Side-chain variants of a minibinder against 2-dehydro-3-deoxyphosphogalactonate aldolase

The target was 2-dehydro-3-deoxyphosphogalactonate aldolase from Pseudomonadota.

Target sequence: MTLTQRWQDTLATLPLVAILRGLGPDEALDVGDALISAGFKVVEVPLNSPQPFVSIEKLAAHLGDKAIVGAGTVLKLDDVQKLYDVGGQICISPNTNPEVIRFAKALGLISFPAFFTPTEAFAAIDAGADALKLFPAELAGPKGLKAVKAVLPRTLPVFPVGGVEPGNMKEFVAAGATGFGIGSSVYKPGDTPEIVHAKATAFVDAWNALKA

Starting binder sequence: SERERPEAAGEELLRVIRRFKREARSARLRNLARYMAVAAIYHASKARNPREAMRSFMRFFRNFAAQNRLDPRIRDALRREFSRIQEEYTGESS

In silico complex, binder last:
């Protein structure tokens, strides 16, 4: 399957992104295996993590077509280039920078920037973003998501990020969430692979129960 | 000496890319032009000289054209224009 096909399959089956802030290279493969074995298909290593490009390179090579691996906190064009060079496939940002979006697309990456306002959302769409993070979701809430979705293209994937738990996904899905970015609720520095697997399984089970 | 700056190569690349964008007949082709423009600016900004800027941009373009499945006629026309610019910086004086 092409990257585009794997991304569309992910959107259709399990649109959950694991955000591994603080992940170190020595634990990366065991944590990645735990996530994939639980059912996750997208793995993000934020660039404010230890040696993030080493971790991304190891994960991308090891997981292959089983996962889409990339970086979060991608703020500069140099970061996009480095991500591409190490085999990363998805470029995720906490902000809306049209130049970062365009360069990610130029390199064939999935572009997944954040927005909080309609102006930012339309700027990201115009630049070619493949999906948008609503960040921070704690501040927008399901009502904020529903309101902004009223003016966005109906088919545009929107993922709440920030404060997502297995128990609060239902309200966001009812408000139009396509999927979720999940940080500390699935991974914290110091979690063993077994703990990560259990947390990831709780999210997968909750997602599947909602879509049943 | 201004011709020796990598930005000069970037400006020539942008001239070709902007013409392609103006002539583009679809939103997809116009977006591809915008993507090439960012790449041209990026490679010019990272290079030490125009020859290096052109080398890195041409490597980018080969991959870009394949990834986006550019129509062979469009791909070959753009490659010819970019190659003509590159030759300006790699020609030997007698």

Nothing was measured at the bench: every structure and every effect on binding described here was a model's prediction.

Trial 1. The mutation Y to L at position 35 sharply decreased predicted affinity relative to the starting design, which remained the incumbent, or best design so far. Y35, on the binder's second helix, had rested against target R102, K105 and A106. Leucine is hydrophobic but lacks tyrosine's broad ring, so it may have covered this patch less well than the starting interface could afford. The variant could not be placed reliably on the target, leaving its contacts unknown.

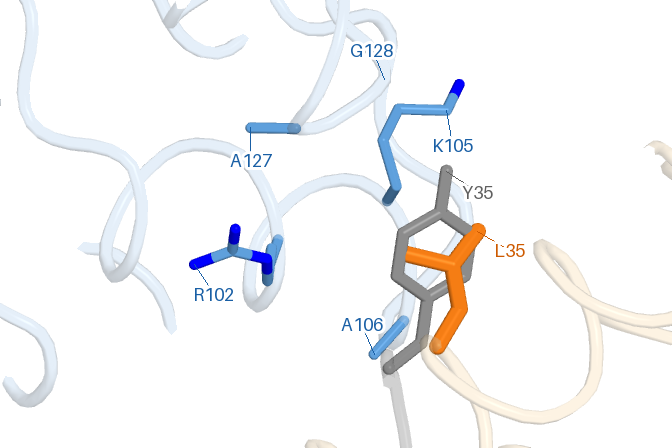
Y to L at binder position 35, with the old side chain in gray, the new one in orange, and target R102, K105, A106, A127 and G128 in blue. Only one of the repeated predictions is pictured each time, with dashes for its possible hydrogen bonds; the text follows the consensus of the predictions, so the two can differ.

Trial 2. With A to R at position 39, the modelled interaction got much weaker. In the incumbent, the methyl group of A39, also on the second helix, lay against the ring of target F103. The arginine variant had no dependable bound arrangement. A long, charged side chain probably fitted poorly where the helix came so close to a nonpolar surface.

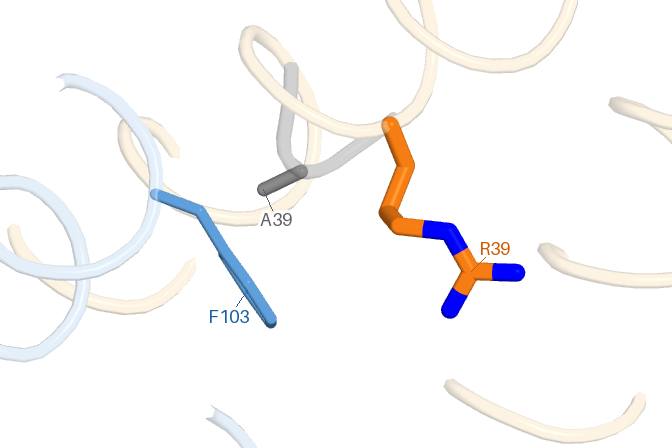
A to R at binder position 39, beside target F103.

Trial 3. Changing F to I at position 60 was strongly disfavored by the calculation. F60 had reached from the binder's third helix to target A106 and L107, nonpolar partners well suited to a phenyl ring. With isoleucine, the geometry of the complex was uncertain. Hydrophobicity alone was apparently insufficient, and the ring's size or flat shape may have mattered.

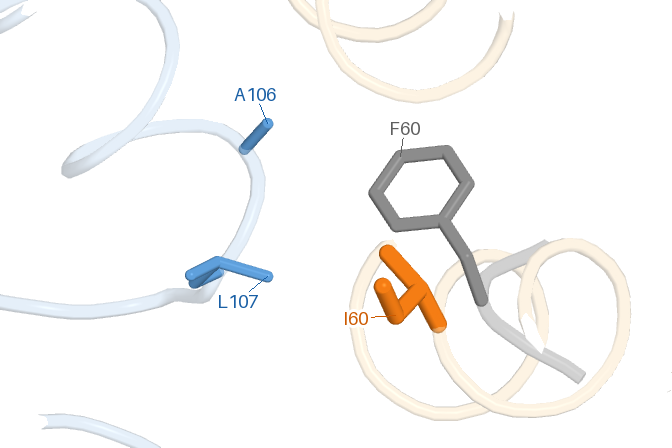
F to I at binder position 60, with target A106 and L107.

Trial 4. The variant with V to I at position 38 underperformed in silico by a wide margin. Binder V38 had nestled against target R102 and F103, whereas no trustworthy placement emerged with isoleucine. The mutation added just one carbon and kept the branched, nonpolar character, which suggested that this spot had little room to spare.

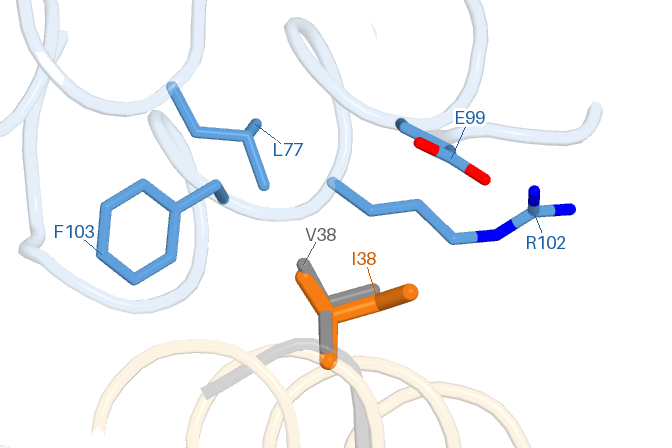
V to I at binder position 38, with target L77, E99, R102 and F103.

Trial 5. A design carrying F to I at position 64 was expected to be a far weaker binder. F64 sat one helical turn beyond binder F60 and also touched target A106. The model could not settle how the variant met the target. As at position 60, a shorter, branched side chain may have failed to fill the space of an aromatic ring.

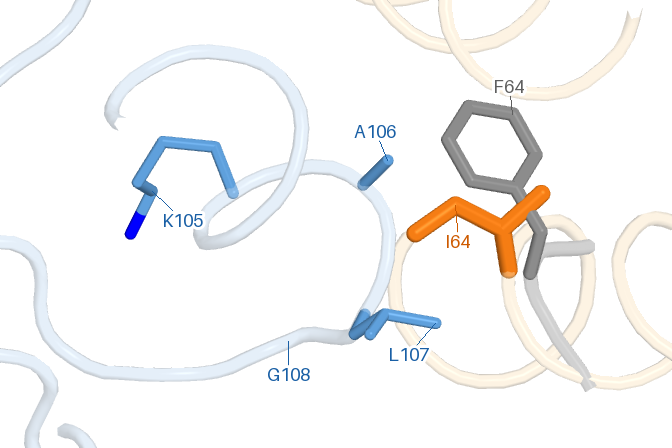
F to I at binder position 64, with the variant overlaid on the earlier design's pose near target K105, A106, L107 and G108.

Trial 6. Predicted affinity decreased steeply on changing R to Y at position 34. Binder R34 had only grazed target R102, and the tyrosine variant yielded no reliable complex. So slight an original contact did not explain so large a loss.

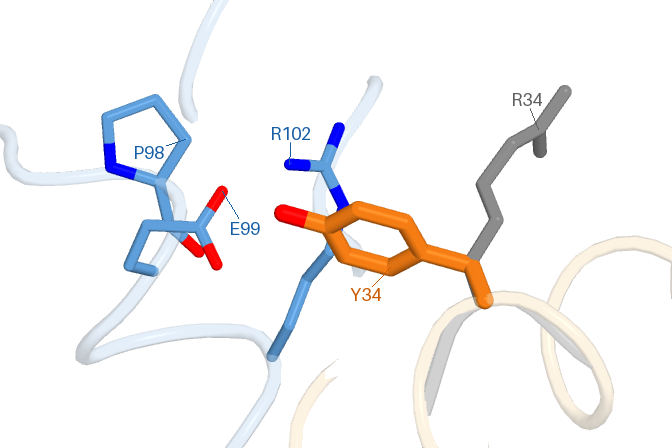
R to Y at binder position 34, superimposed on the earlier design's pose, with target P98, E99 and R102.

Trial 7. The calculation heavily disfavored A to Y at position 39. Alanine had sat against target F103, but with tyrosine the binder's location became uncertain. Aromatic rings can pack well together, provided there is space for both. Since arginine and tyrosine differ in chemistry yet fared alike here, excess bulk was the simplest inference.

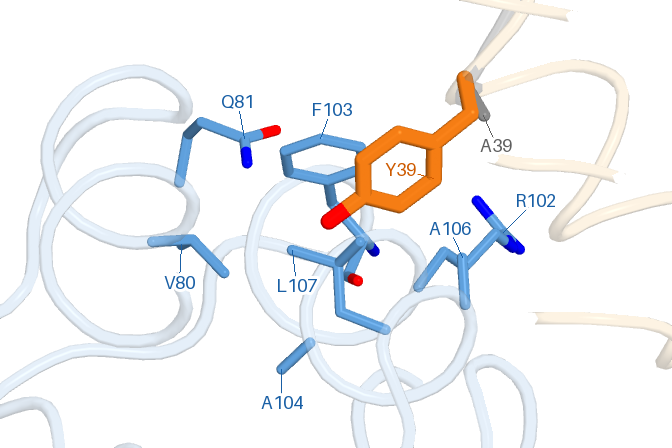
A to Y at binder position 39, overlaid on the earlier design's pose, with target residues including Q81, F103 and L107.

Trial 8. Replacing H with M at position 43 made the modelled interaction far weaker, and the starting design was still the incumbent. Binder H43 had made only glancing contact with target Q81, and the variant had no well-defined position on the target. Methionine removed a polar ring, but the contacts offered no clear reason for the size of the effect.

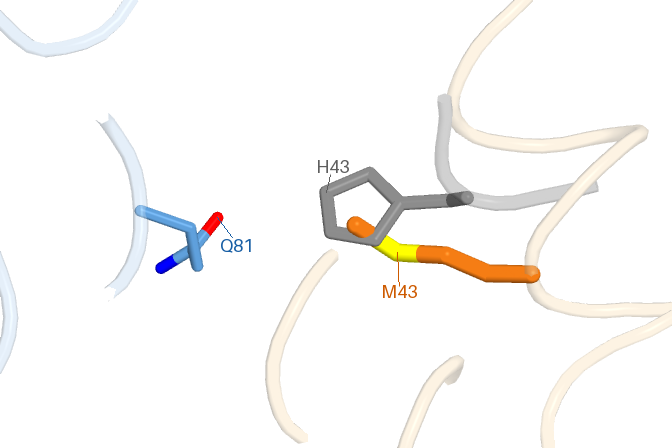
H to M at binder position 43, set onto the earlier design's pose beside target Q81.

Trial 9. The mutation I to R at position 41 greatly increased predicted affinity, and this variant became the incumbent. I41, on the binder's second helix, had made no consistent contact with the target, whereas arginine formed a salt bridge with target E99. Its length and positive charge suited an acidic partner that isoleucine could not engage, and this added anchor probably accounted for the gain. R41 was carried forward.

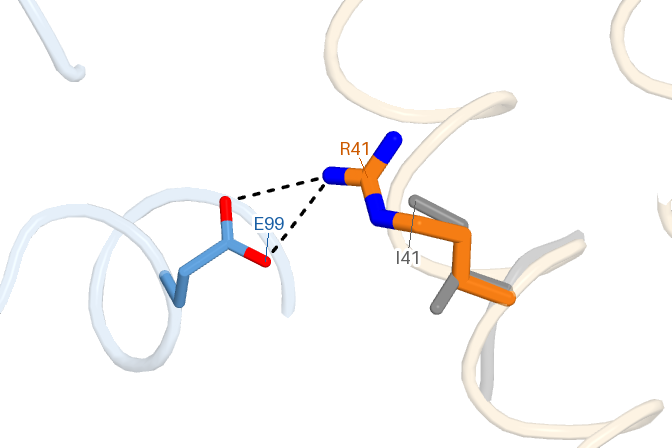
I to R at binder position 41, with target E99.

Trial 10. Changing Y to F at position 42 left predicted affinity about the same, so the incumbent kept its tyrosine. Binder Y42 had lain against target L77, D78, Q81 and F103 and formed a hydrogen bond to D78. Phenylalanine preserved the packing but, lacking the hydroxyl, lost the bond. This implied that the ring supplied most of the position's contribution.

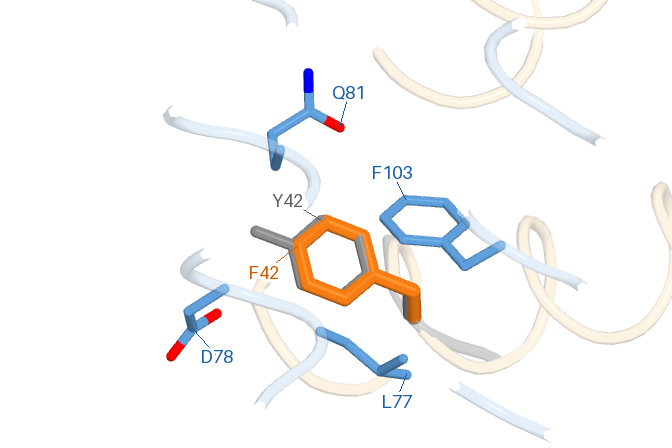
Y to F at binder position 42, among target L77, D78, Q81 and F103.

Trial 11. With V in place of Y at position 42, the design markedly underperformed the incumbent in silico. Valine still touched target D78 and Q81, but lost the hydrogen bond to D78 and the nonpolar contacts with L77 and F103. The binder also shifted: its Y35 left target K105, its V38 left target R102, and its R34 no longer lay close to that arginine. Read alongside the phenylalanine result, this suggested that a ring at position 42 both reached the hydrophobic surface and helped seat the whole helix.

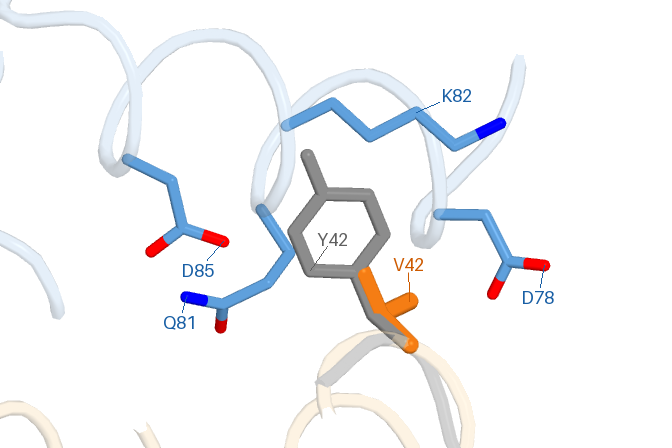
Y to V at binder position 42, with the old binder overlaid on the new pose near target D78, Q81, K82 and D85.

Trial 12. The mutation F to Y at position 60 was expected to give a much weaker binder and was not kept. Phenylalanine had contacted target A106 and L107, while the tyrosine variant could not be positioned with confidence. Burying a hydroxyl without a hydrogen-bonding partner is costly, which may have been the difficulty. Together with the isoleucine result, this pointed to a need for both ring shape and nonpolar character.

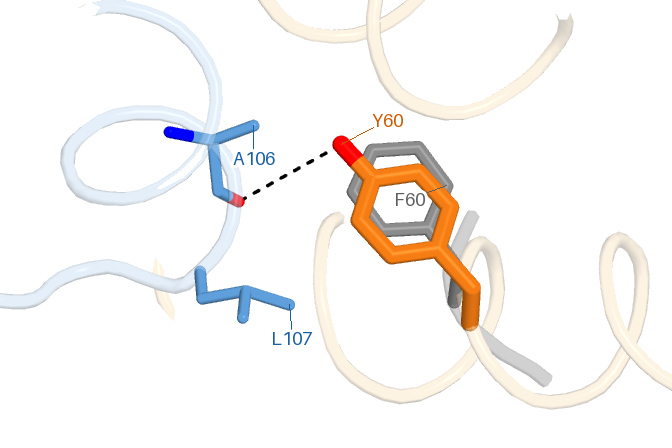
F to Y at binder position 60, next to target A106 and L107.

Trial 13. The modelled interaction got stronger with R to D at position 34, and the new incumbent carried both D34 and R41. In the previous incumbent, binder R34 had pressed against target R102, bringing like charges together. Aspartate only brushed R102 and showed no salt bridge, so relief of repulsion was the likelier source of the gain. Tyrosine had also removed the positive charge and fared badly, though before R41 was present, so aspartate's small size or negative charge may have mattered too.

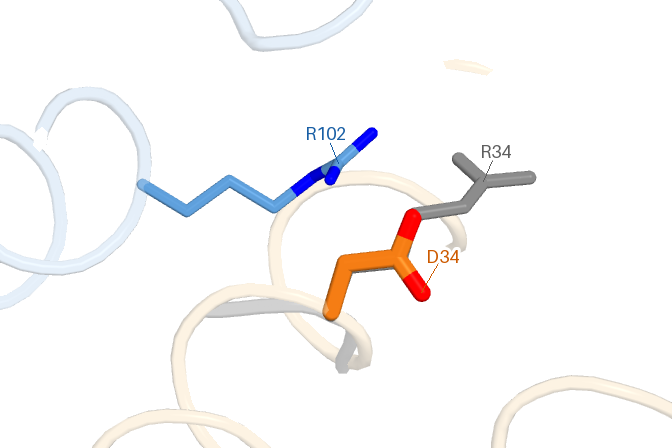
R to D at binder position 34, beside target R102.

Trial 14. Predicted affinity decreased with Y to A at position 35, and the incumbent stood. In that design, Y35 lay against target R102, K105 and A106 and also formed a hydrogen bond to the backbone of target A127. Alanine kept only faint contact with R102 and A106, and binder Q67 lost its hydrogen bond to the target's A106 backbone. Binder D34 gained packing against target R102, as did binder V38 against target L77 and E99, but these gains apparently did not make up for the missing side chain.

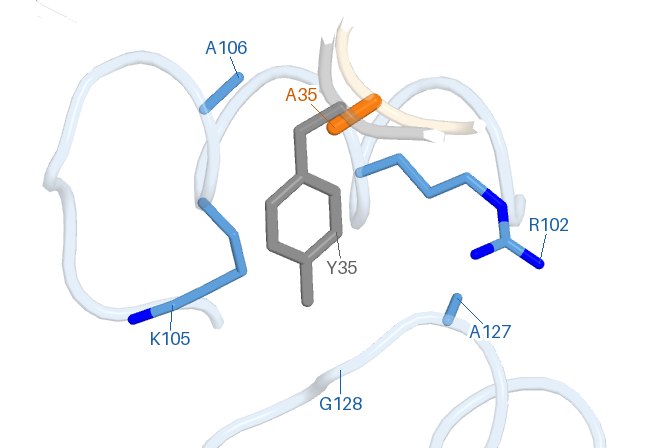
Y to A at binder position 35, with target R102, K105, A106, A127 and G128.

Trial 15. The mutation Y to L at position 35, now made alongside D34 and R41, was neither favored nor disfavored by the calculation, and the incumbent retained Y35. Leucine maintained the packing against target R102, K105 and A106 without the hydrogen bond to A127, suggesting that covering the patch mattered more than that bond. The same mutation had caused a large predicted loss in trial 1. Perhaps the better-anchored interface could absorb a change that the starting one could not; either way, the outcome depended on the rest of the binder.

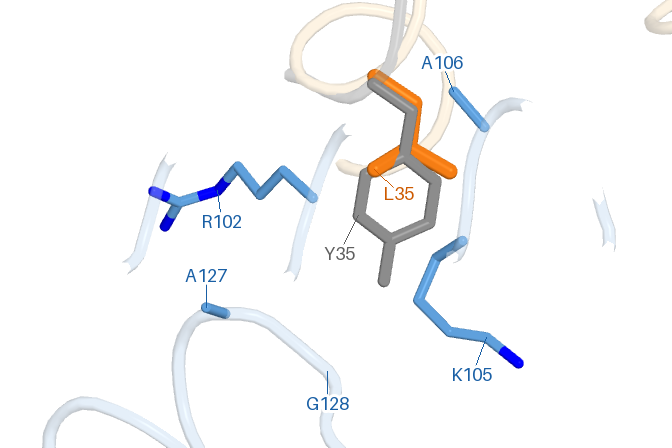
Y to L at binder position 35, near target R102, K105, A106, A127 and G128.

The best design overall came from trial 13 and combined I to R at position 41 with R to D at position 34. It was expected to be a far stronger binder than the starting design, and its interface was predicted with confidence.

Final binder sequence: SERERPEAAGEELLRVIRRFKREARSARLRNLADYMAVAARYHASKARNPREAMRSFMRFFRNFAAQNRLDPRIRDALRREFSRIQEEYTGESS

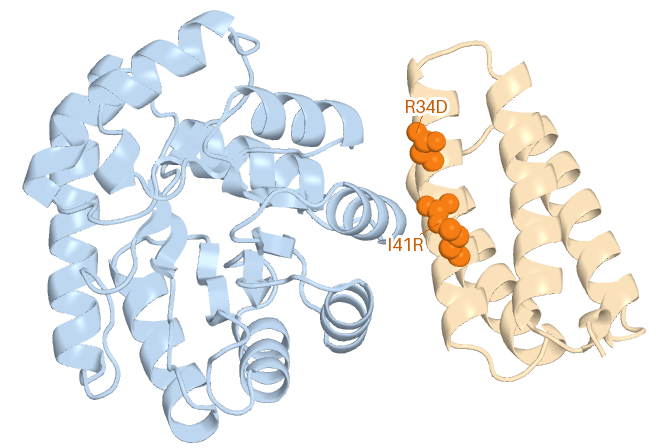
The whole final complex, with the target in pale blue, the binder in pale orange, and the side chains that differ from the start, D34 and R41, as orange spheres.

Against this target, the predictions favored a closely fitted nonpolar center flanked by complementary charges. On the binder's second helix, that meant valine at 38 and alanine at 39 against target F103, and an aromatic ring at 42, either tyrosine or phenylalanine, reaching target L77 and F103. Position 35 called for enough bulk to cover target R102, K105 and A106: tyrosine served throughout, and leucine only in the design with D34 and R41. On the third helix, phenylalanine was preferred at 60 and 64, over the target patch formed by A106 and L107.

Around that center, the calculation favored arginine at binder position 41, paired with target E99, and aspartate at 34, near target R102. Binder K46 formed a salt bridge with target D78, and binder Q67 a hydrogen bond to the backbone of target A106, although neither position was varied. The predictions argued against extra bulk at binder positions 38 and 39, small side chains at 35 and 42, isoleucine at 60 or 64, a hydroxyl at 60, methionine at 43, and either tyrosine or a positive charge at 34.